Variants of an antibody Fv against a Bacteroidales DUF3791 domain-containing protein

The starting design is an antibody Fv that sits across a helical face of a DUF3791 domain-containing protein from Bacteroidales.

Target: MDKYQTDTYKKIHFAVMAIEASARKAHLSGKEMHDRLKRQDLIHKRLFRYYEQLHTQSLEWVTDDTIETLHNWEQEEKESKVC

Starting design: VH: QVQLVQSGAEVKKPGSSVKVSCKASGYNFTPGAISWVRQAPGQGLEYLGIIHANKGYINYNEKFKGRVTITADKSTSTAYMELSSLRSEDTAVYYCARAMERQFGRSWSIDVWGQGTMVTVSS VL: DVVMTQSPLSLPVTLGQPASISCRSSQSLVSEDGDILLYWFQQRPGQSPRRLIYKGSKRSSGVPDRFSGSGSGTDFTLKISRVEAEDVGVYYCMQSIELPLTFGQGTKLEIK

Folding the sequences together gives this model.
Amino acid sequence: MDKYQTDTYKKIHFAVMAIEASARKAHLSGKEMHDRLKRQDLIHKRLFRYYEQLHTQSLEWVTDDTIETLHNWEQEEKESKVC
Amino acid sequence: QVQLVQSGAEVKKPGSSVKVSCKASGYNFTPGAISWVRQAPGQGLEYLGIIHANKGYINYNEKFKGRVTITADKSTSTAYMELSSLRSEDTAVYYCARAMERQFGRSWSIDVWGQGTMVTVSS
Amino acid sequence: DVVMTQSPLSLPVTLGQPASISCRSSQSLVSEDGDILLYWFQQRPGQSPRRLIYKGSKRSSGVPDRFSGSGSGTDFTLKISRVEAEDVGVYYCMQSIELPLTFGQGTKLEIK
Repeated sequence: MDKYQTDTYKKIHFAVMAIEASARKAHLSGKEMHDRLKRQDLIHKRLFRYYEQLHTQSLEWVTDDTIETLHNWEQEEKESKVC
Repeated sequence: QVQLVQSGAEVKKPGSSVKVSCKASGYNFTPGAISWVRQAPGQGLEYLGIIHANKGYINYNEKFKGRVTITADKSTSTAYMELSSLRSEDTAVYYCARAMERQFGRSWSIDVWGQGTMVTVSS
Repeated sequence: DVVMTQSPLSLPVTLGQPASISCRSSQSLVSEDGDILLYWFQQRPGQSPRRLIYKGSKRSSGVPDRFSGSGSGTDFTLKISRVEAEDVGVYYCMQSIELPLTFGQGTKLEIK
């Protein structure tokens, strides 16, 4: 298995672990957490893009980061008006 | 919804230190990141630093590195900024503000500001 | 550090007339996501700053629609379509593309 395919599997596995842990802490189903993160494009813009920085942190750290980021982006969306 | 309430005004002598507090409320989880910004009388805004207590992240403006210390107490949702070796030029209103990370480790926005804490340094 | 330059620094305006404030950055404020990381704050006399515009053009909650932001890259504008007495204060642009956060010098809006 080449390095690219291995790195892709690692990123996907990391994202699944982060979503499941975040769902548990936020008292949401895995589907609900996934759908909210996807609506904000945070699976790509956070979990994949910054995999190298995030995967070295504890699961608790990543979970808190994921929930905080989701909350902040959702709050900003609610407040958003285009000028 | 989110409120940042700062400690009261202070009058200090040159060479002393000041510690300003900033309590976050109206929020259902940890306070996130807090930025500190000051404004000398009749002057503009100047960034001091950012702390994110849960992430263990701190950044200081290099201009103030060595004199400013930013800390947080997660259990009370309170951030602190301490400025040491005060000079008359440090007379300013010191603000805390809620910060949000936009690009991991490199970009941060601010949105909600505290009411400000006047620090006067005079002999 | 990213240098933020505002103009004008003083802006006397007649009530009911439009106002325009310019801000220029020393480098692009476009993020990896294509967002414009440029913010406008209003500071009324004796008050703390209040965010008006985020991401170049988006109004914060509670900000009247007479305020609008525009621009891209390195050149940005805050417009007030009809100035009201409550708009008196100092307006600051801020970049958030990198630390340290940096602000423009401020533009003092006054009613003449």

Numbering is sequential along each chain; residues marked VH or VL belong to the antibody. In CDR-H3, VH F104 lies against a patch formed by target R46, Y50, Q53, L54 and W61, while VH E101 and VH R102 form salt bridges with target R46 and E76, respectively. CDR-H2 meets target W61, D65 and E68, and acidic side chains in CDR-L1 pair with target R49.

All structures are predicted, and every effect comes from comparing computed interfaces, with nothing measured. Each mutant is built on and compared with the template, the best design up to that point.

VH P31Y, in CDR-H1, comes out ahead of the starting design in the prediction. The proline has no stable contact with the target, whereas the tyrosine rests against target E68 and H71. The larger side chain probably helps by covering helix surface that proline leaves open. This mutant becomes the template.

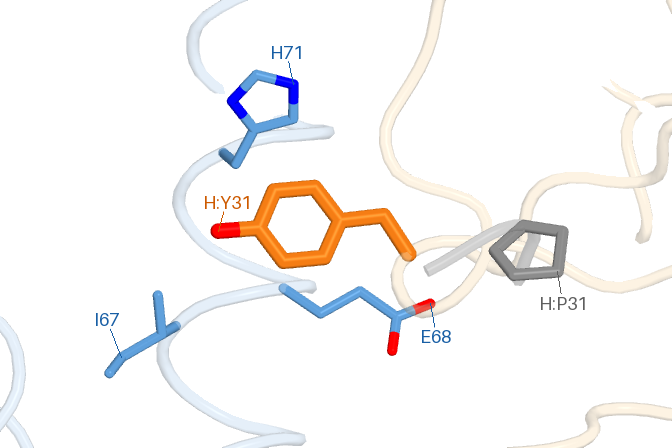
VH P31Y near target I67, E68 and H71, with the old binder laid onto the new pose, the old side chain gray, the new one orange and target residues blue. In every panel, a dashed line is a polar contact in that particular model; the text follows the consensus of the predictions, so the two can differ.

VL E32D leaves the modelled interaction about as strong as before. The glutamate lies along target R49, which the shorter aspartate only grazes. With the negative charge retained, that packing seems to matter little. The template keeps VL E32.

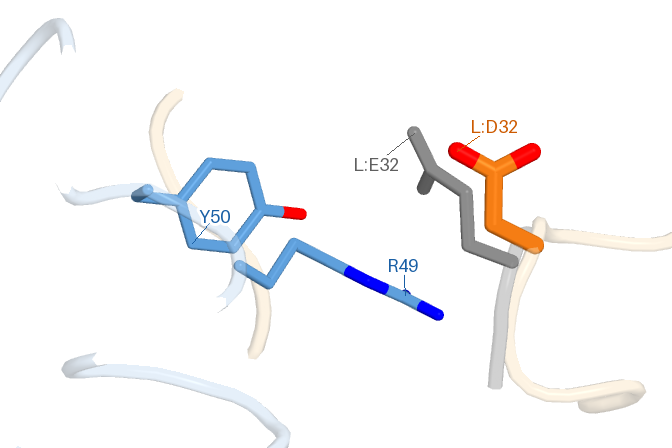
VL E32D beside target R49 and Y50.

With VH Y31I, the prediction is essentially level. Isoleucine covers target E68 and H71 as tyrosine does, and neighbouring VH G32 gains a backbone hydrogen bond to target E68. The site appears to reward packing without requiring an aromatic ring. VH Y31 stays.

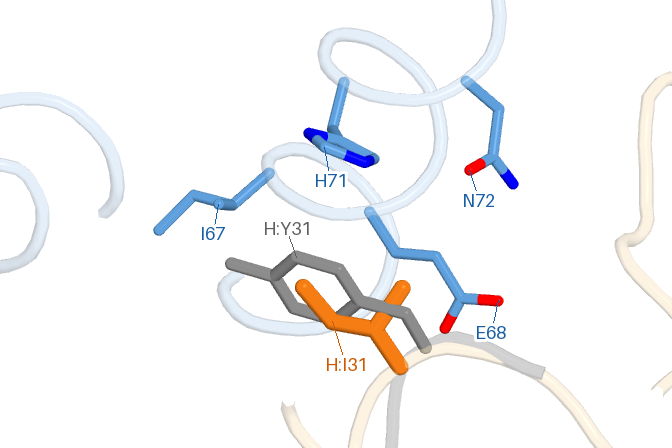
VH Y31I with target I67, E68, H71 and N72.

VH R102D makes no appreciable difference to the prediction. The arginine packs against target W73 and E76, with a backbone hydrogen bond to the former and a salt bridge to the latter; the aspartate holds no lasting contact. Arginine's net contribution may be small, as is common when water competes for charged groups. The template is unchanged.

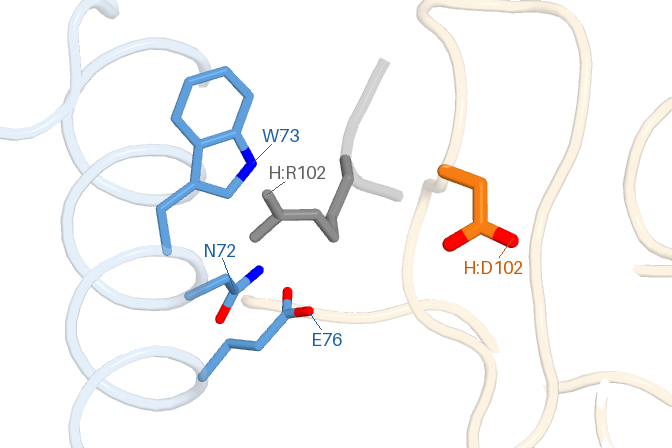
VH R102D near target N72, W73 and E76.

When VH F104L and VH G105F are made together, the modelled interaction gets stronger. Leucine keeps the old ring's contacts with target R46, Y50, Q53 and L54. Target W61 passes to the new phenylalanine, at a position where glycine had no regular partner. Sharing the patch between two hydrophobic side chains may fit it better, though neither replacement can be credited alone. Both enter the template.

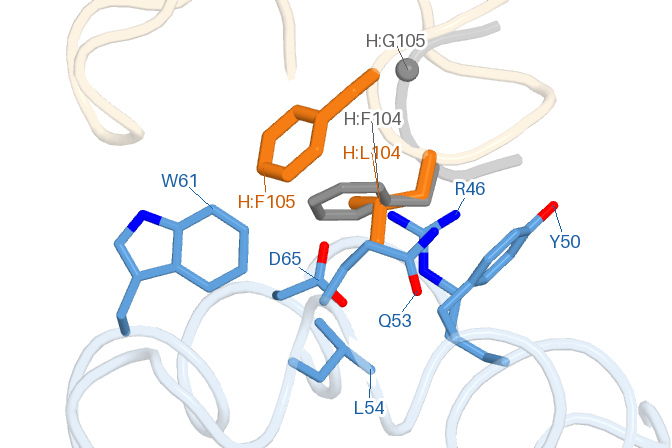
VH F104L and VH G105F against target R46, Y50, Q53, L54, W61 and D65.

VH N54I, in CDR-H2, falls behind in the prediction. Asparagine forms a hydrogen bond with target D64, while isoleucine can only rest against it. Leaving a carboxylate with a nonpolar neighbour is the likely cost, and a salt bridge gained between VL R51 and target E79 does not make up the difference. VH N54 is retained.

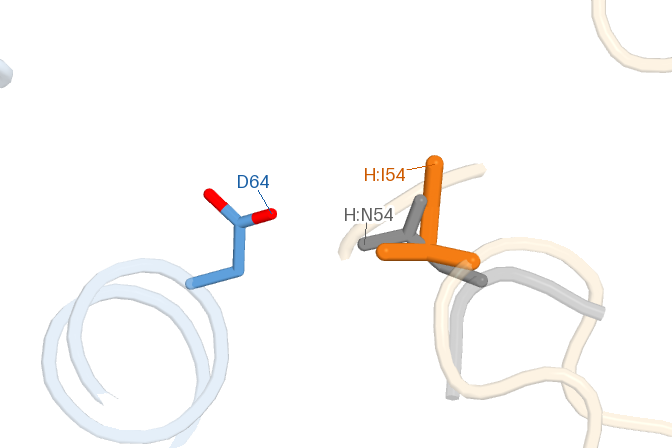
VH N54I next to target D64.

The mutant combining VH M100I and VL S31N comes out ahead in the prediction. Isoleucine sits against target N72 just as methionine does, and VL position 31 has no consistent target contact before or after. Nearby, VH R102 gains packing against target W73. These contacts do not clearly explain the gain or show which replacement causes it. Both are carried forward.

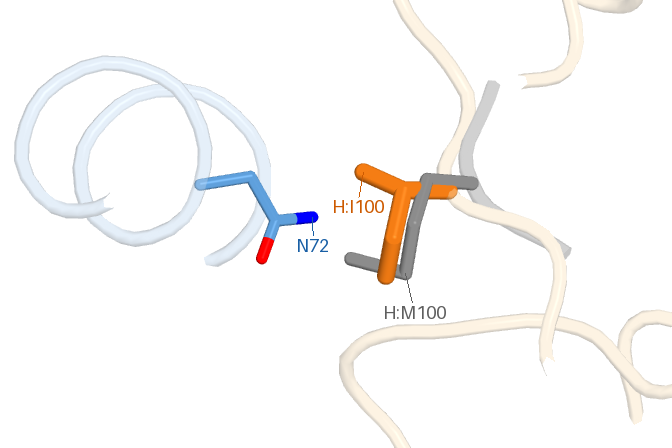
VH M100I beside target N72.

After VH F105Y, the modelled interaction is much the same. Either ring lies against target W61, so the added hydroxyl seems tolerated but unnecessary. VH R102 picks up contacts with target W73 and E76, without evident benefit. The template keeps VH F105.

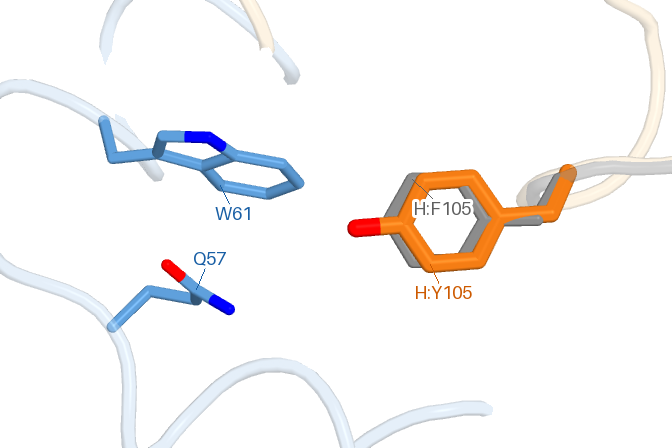
VH F105Y with target Q57 and W61.

Pairing VH R102N with VH F105Y gives a near tie in the prediction. The tyrosine again covers target W61, but the asparagine only brushes target R46, W73 and E76, giving up arginine's backbone hydrogen bond, packing and salt bridge. Since VH F105Y alone is neutral, this again suggests that the arginine is dispensable. Neither replacement is kept.

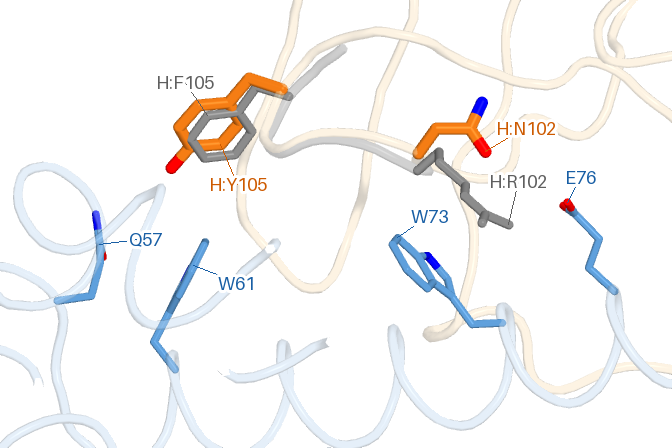
VH R102N and VH F105Y with target Q57, W61, W73 and E76.

VH I100F makes the modelled interaction weaker. Both side chains lie against target N72, and the only loss elsewhere is a close approach of like charges, VH E101 and target E68, so the contacts leave the result unexplained. A rigid ring may fit here less well than an aliphatic chain. VH I100 remains.

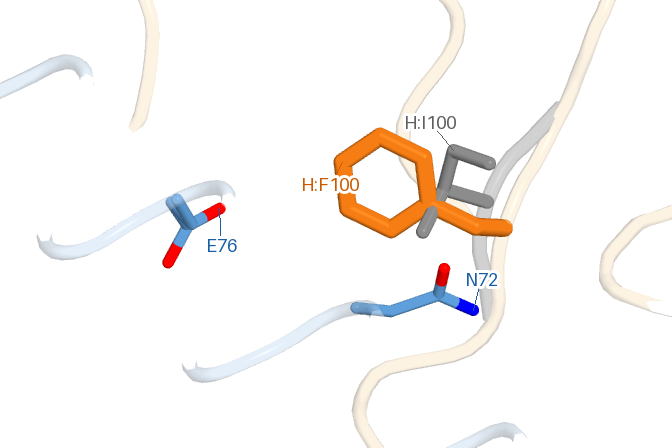
VH I100F near target N72 and E76.

VH Y31F together with VH R102N runs about even with the template in the prediction. Phenylalanine preserves tyrosine's packing against target I67, E68 and H71 and its backbone hydrogen bond to target N72, suggesting that the hydroxyl adds little. The asparagine loses the salt bridge to target E76 and scarcely reaches target R46 and W73. The template stands.

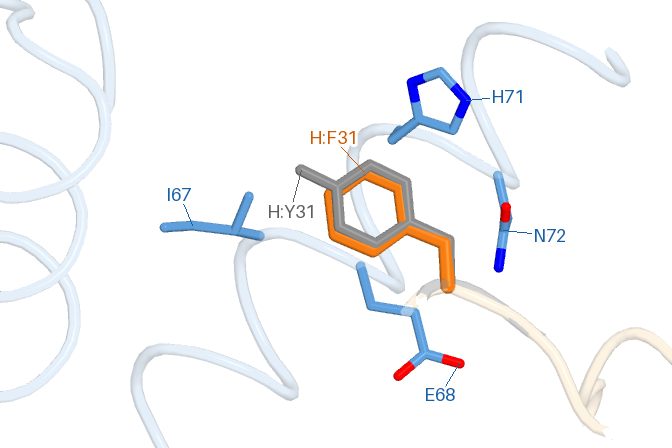
VH Y31F against target I67, E68, H71 and N72.

With VH R102F, the modelled interaction gets stronger. The salt bridge to target E76 and the backbone hydrogen bond to target R46 disappear. Instead, the ring spreads over target N72, W73 and E76, and the residue makes a backbone hydrogen bond to W73. Because aspartate and asparagine remove the positive charge without benefit, the gain probably comes from the ring's broad packing. VH F102 joins the template.

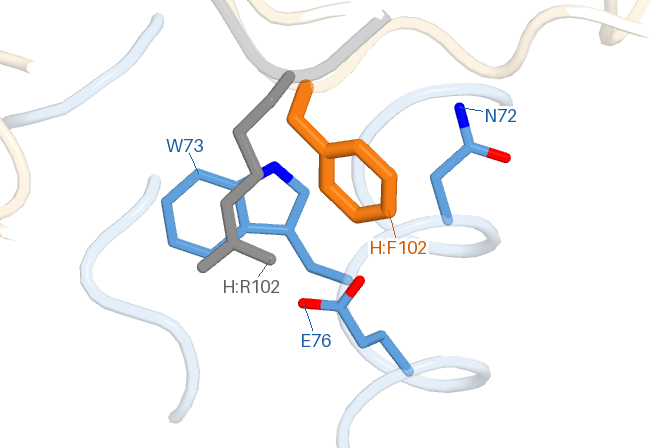
VH R102F against target N72, W73 and E76.

The combination of VH K55Y and VH F102L comes out far behind in the prediction. Tyrosine forms hydrogen bonds with target R46 and D65, but lacks lysine's salt bridge to D65 and backbone hydrogen bond to target W61. Leucine gives up the ring's packing and only skims target R46 and W73. Losing a positive charge beside acidic residues, losing the ring, or both could account for the drop. Neither replacement is adopted.

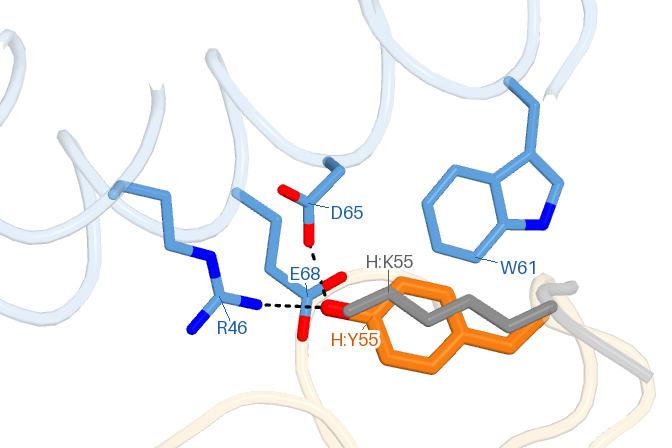
VH K55Y among target R46, W61, D65 and E68.

VH Y31P with VH Q103D weakens the modelled interaction. Proline abandons tyrosine's packing against target I67 and E68, and the hydrogen bond from VH N54 to target D64 also goes. VH position 103 is only marginally in touch with the target either way. The earlier comparison of proline and tyrosine makes VH P31 a plausible cause, although the aspartate may contribute. The template stays as it is.

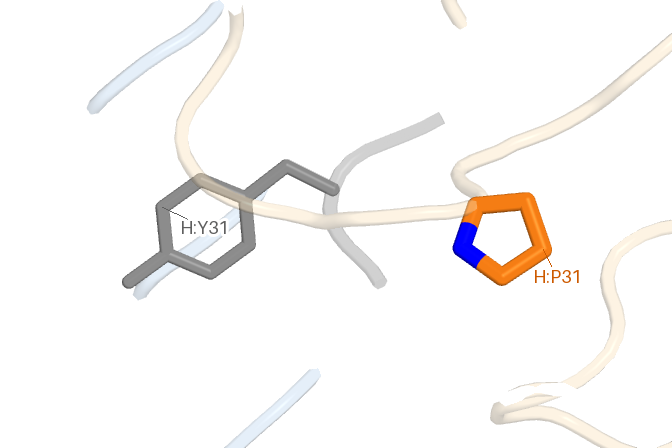
VH Y31P, with the old binder laid onto the new pose and no target residue near enough to draw.

A mutant carrying VH L104T and VH F105W lands behind in the prediction. Threonine retains only faint contact with the patch that leucine covers. Tryptophan extends from target W61 across R46, Y50, Q53 and L54, while VH F102 loses its backbone hydrogen bond to target W73. One large ring beside a small polar residue seems to serve less well than the leucine and phenylalanine pair, though the two effects cannot be separated. Both replacements are dropped.

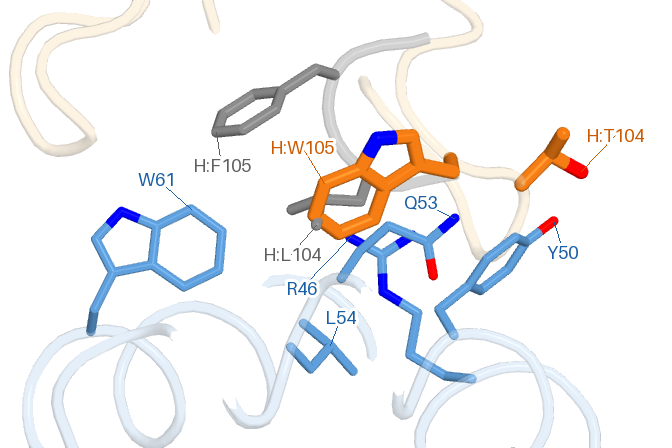
VH L104T and VH F105W with target R46, Y50, Q53, L54 and W61, the old binder laid onto the new pose.

The best design of the series carries VH P31Y, M100I, R102F, F104L and G105F, along with VL S31N. It comes out far ahead of the start in the prediction, and its interface is modelled with confidence.

Final design: VH: QVQLVQSGAEVKKPGSSVKVSCKASGYNFTYGAISWVRQAPGQGLEYLGIIHANKGYINYNEKFKGRVTITADKSTSTAYMELSSLRSEDTAVYYCARAIEFQLFRSWSIDVWGQGTMVTVSS VL: DVVMTQSPLSLPVTLGQPASISCRSSQSLVNEDGDILLYWFQQRPGQSPRRLIYKGSKRSSGVPDRFSGSGSGTDFTLKISRVEAEDVGVYYCMQSIELPLTFGQGTKLEIK

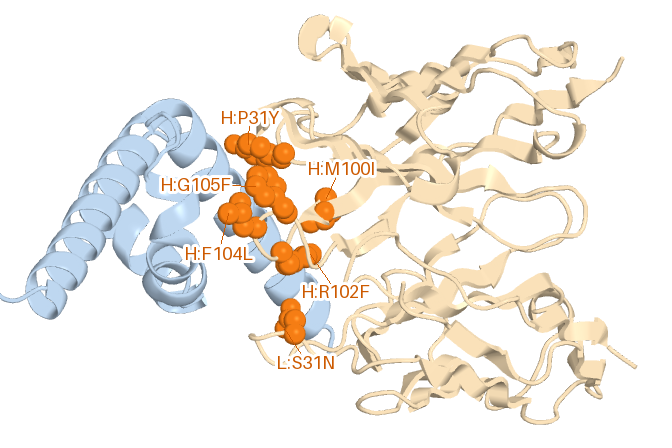
The whole final complex, with the target pale blue, the binder pale orange and side chains that differ from the start as orange spheres.

Against this target, the predictions favor hydrophobic coverage by CDR-H3: an aromatic ring at VH 102 over target N72, W73 and E76, and leucine at VH 104 on the patch around target Y50 and L54, paired with phenylalanine or tyrosine at VH 105 on target W61. They also favor an aliphatic side chain at VH 100, and one at VH 31 that reaches the helix around target E68, where tyrosine, isoleucine and phenylalanine fare alike.

Around this core, the favored design keeps polar partners for the target's charges: VH N54 for D64, VH K55 for D65, VH H52 for E68, VH E101 for R46, VL K55 for E76, and VL E32 and D33 for R49. Most of these are not varied individually. The predictions argue against proline at VH 31, isoleucine in place of the hydrogen-bonding VH N54, and phenylalanine at VH 100. They also disfavor VH T104 combined with W105 and, most strongly, giving up the VH 55 lysine and the VH 102 ring together.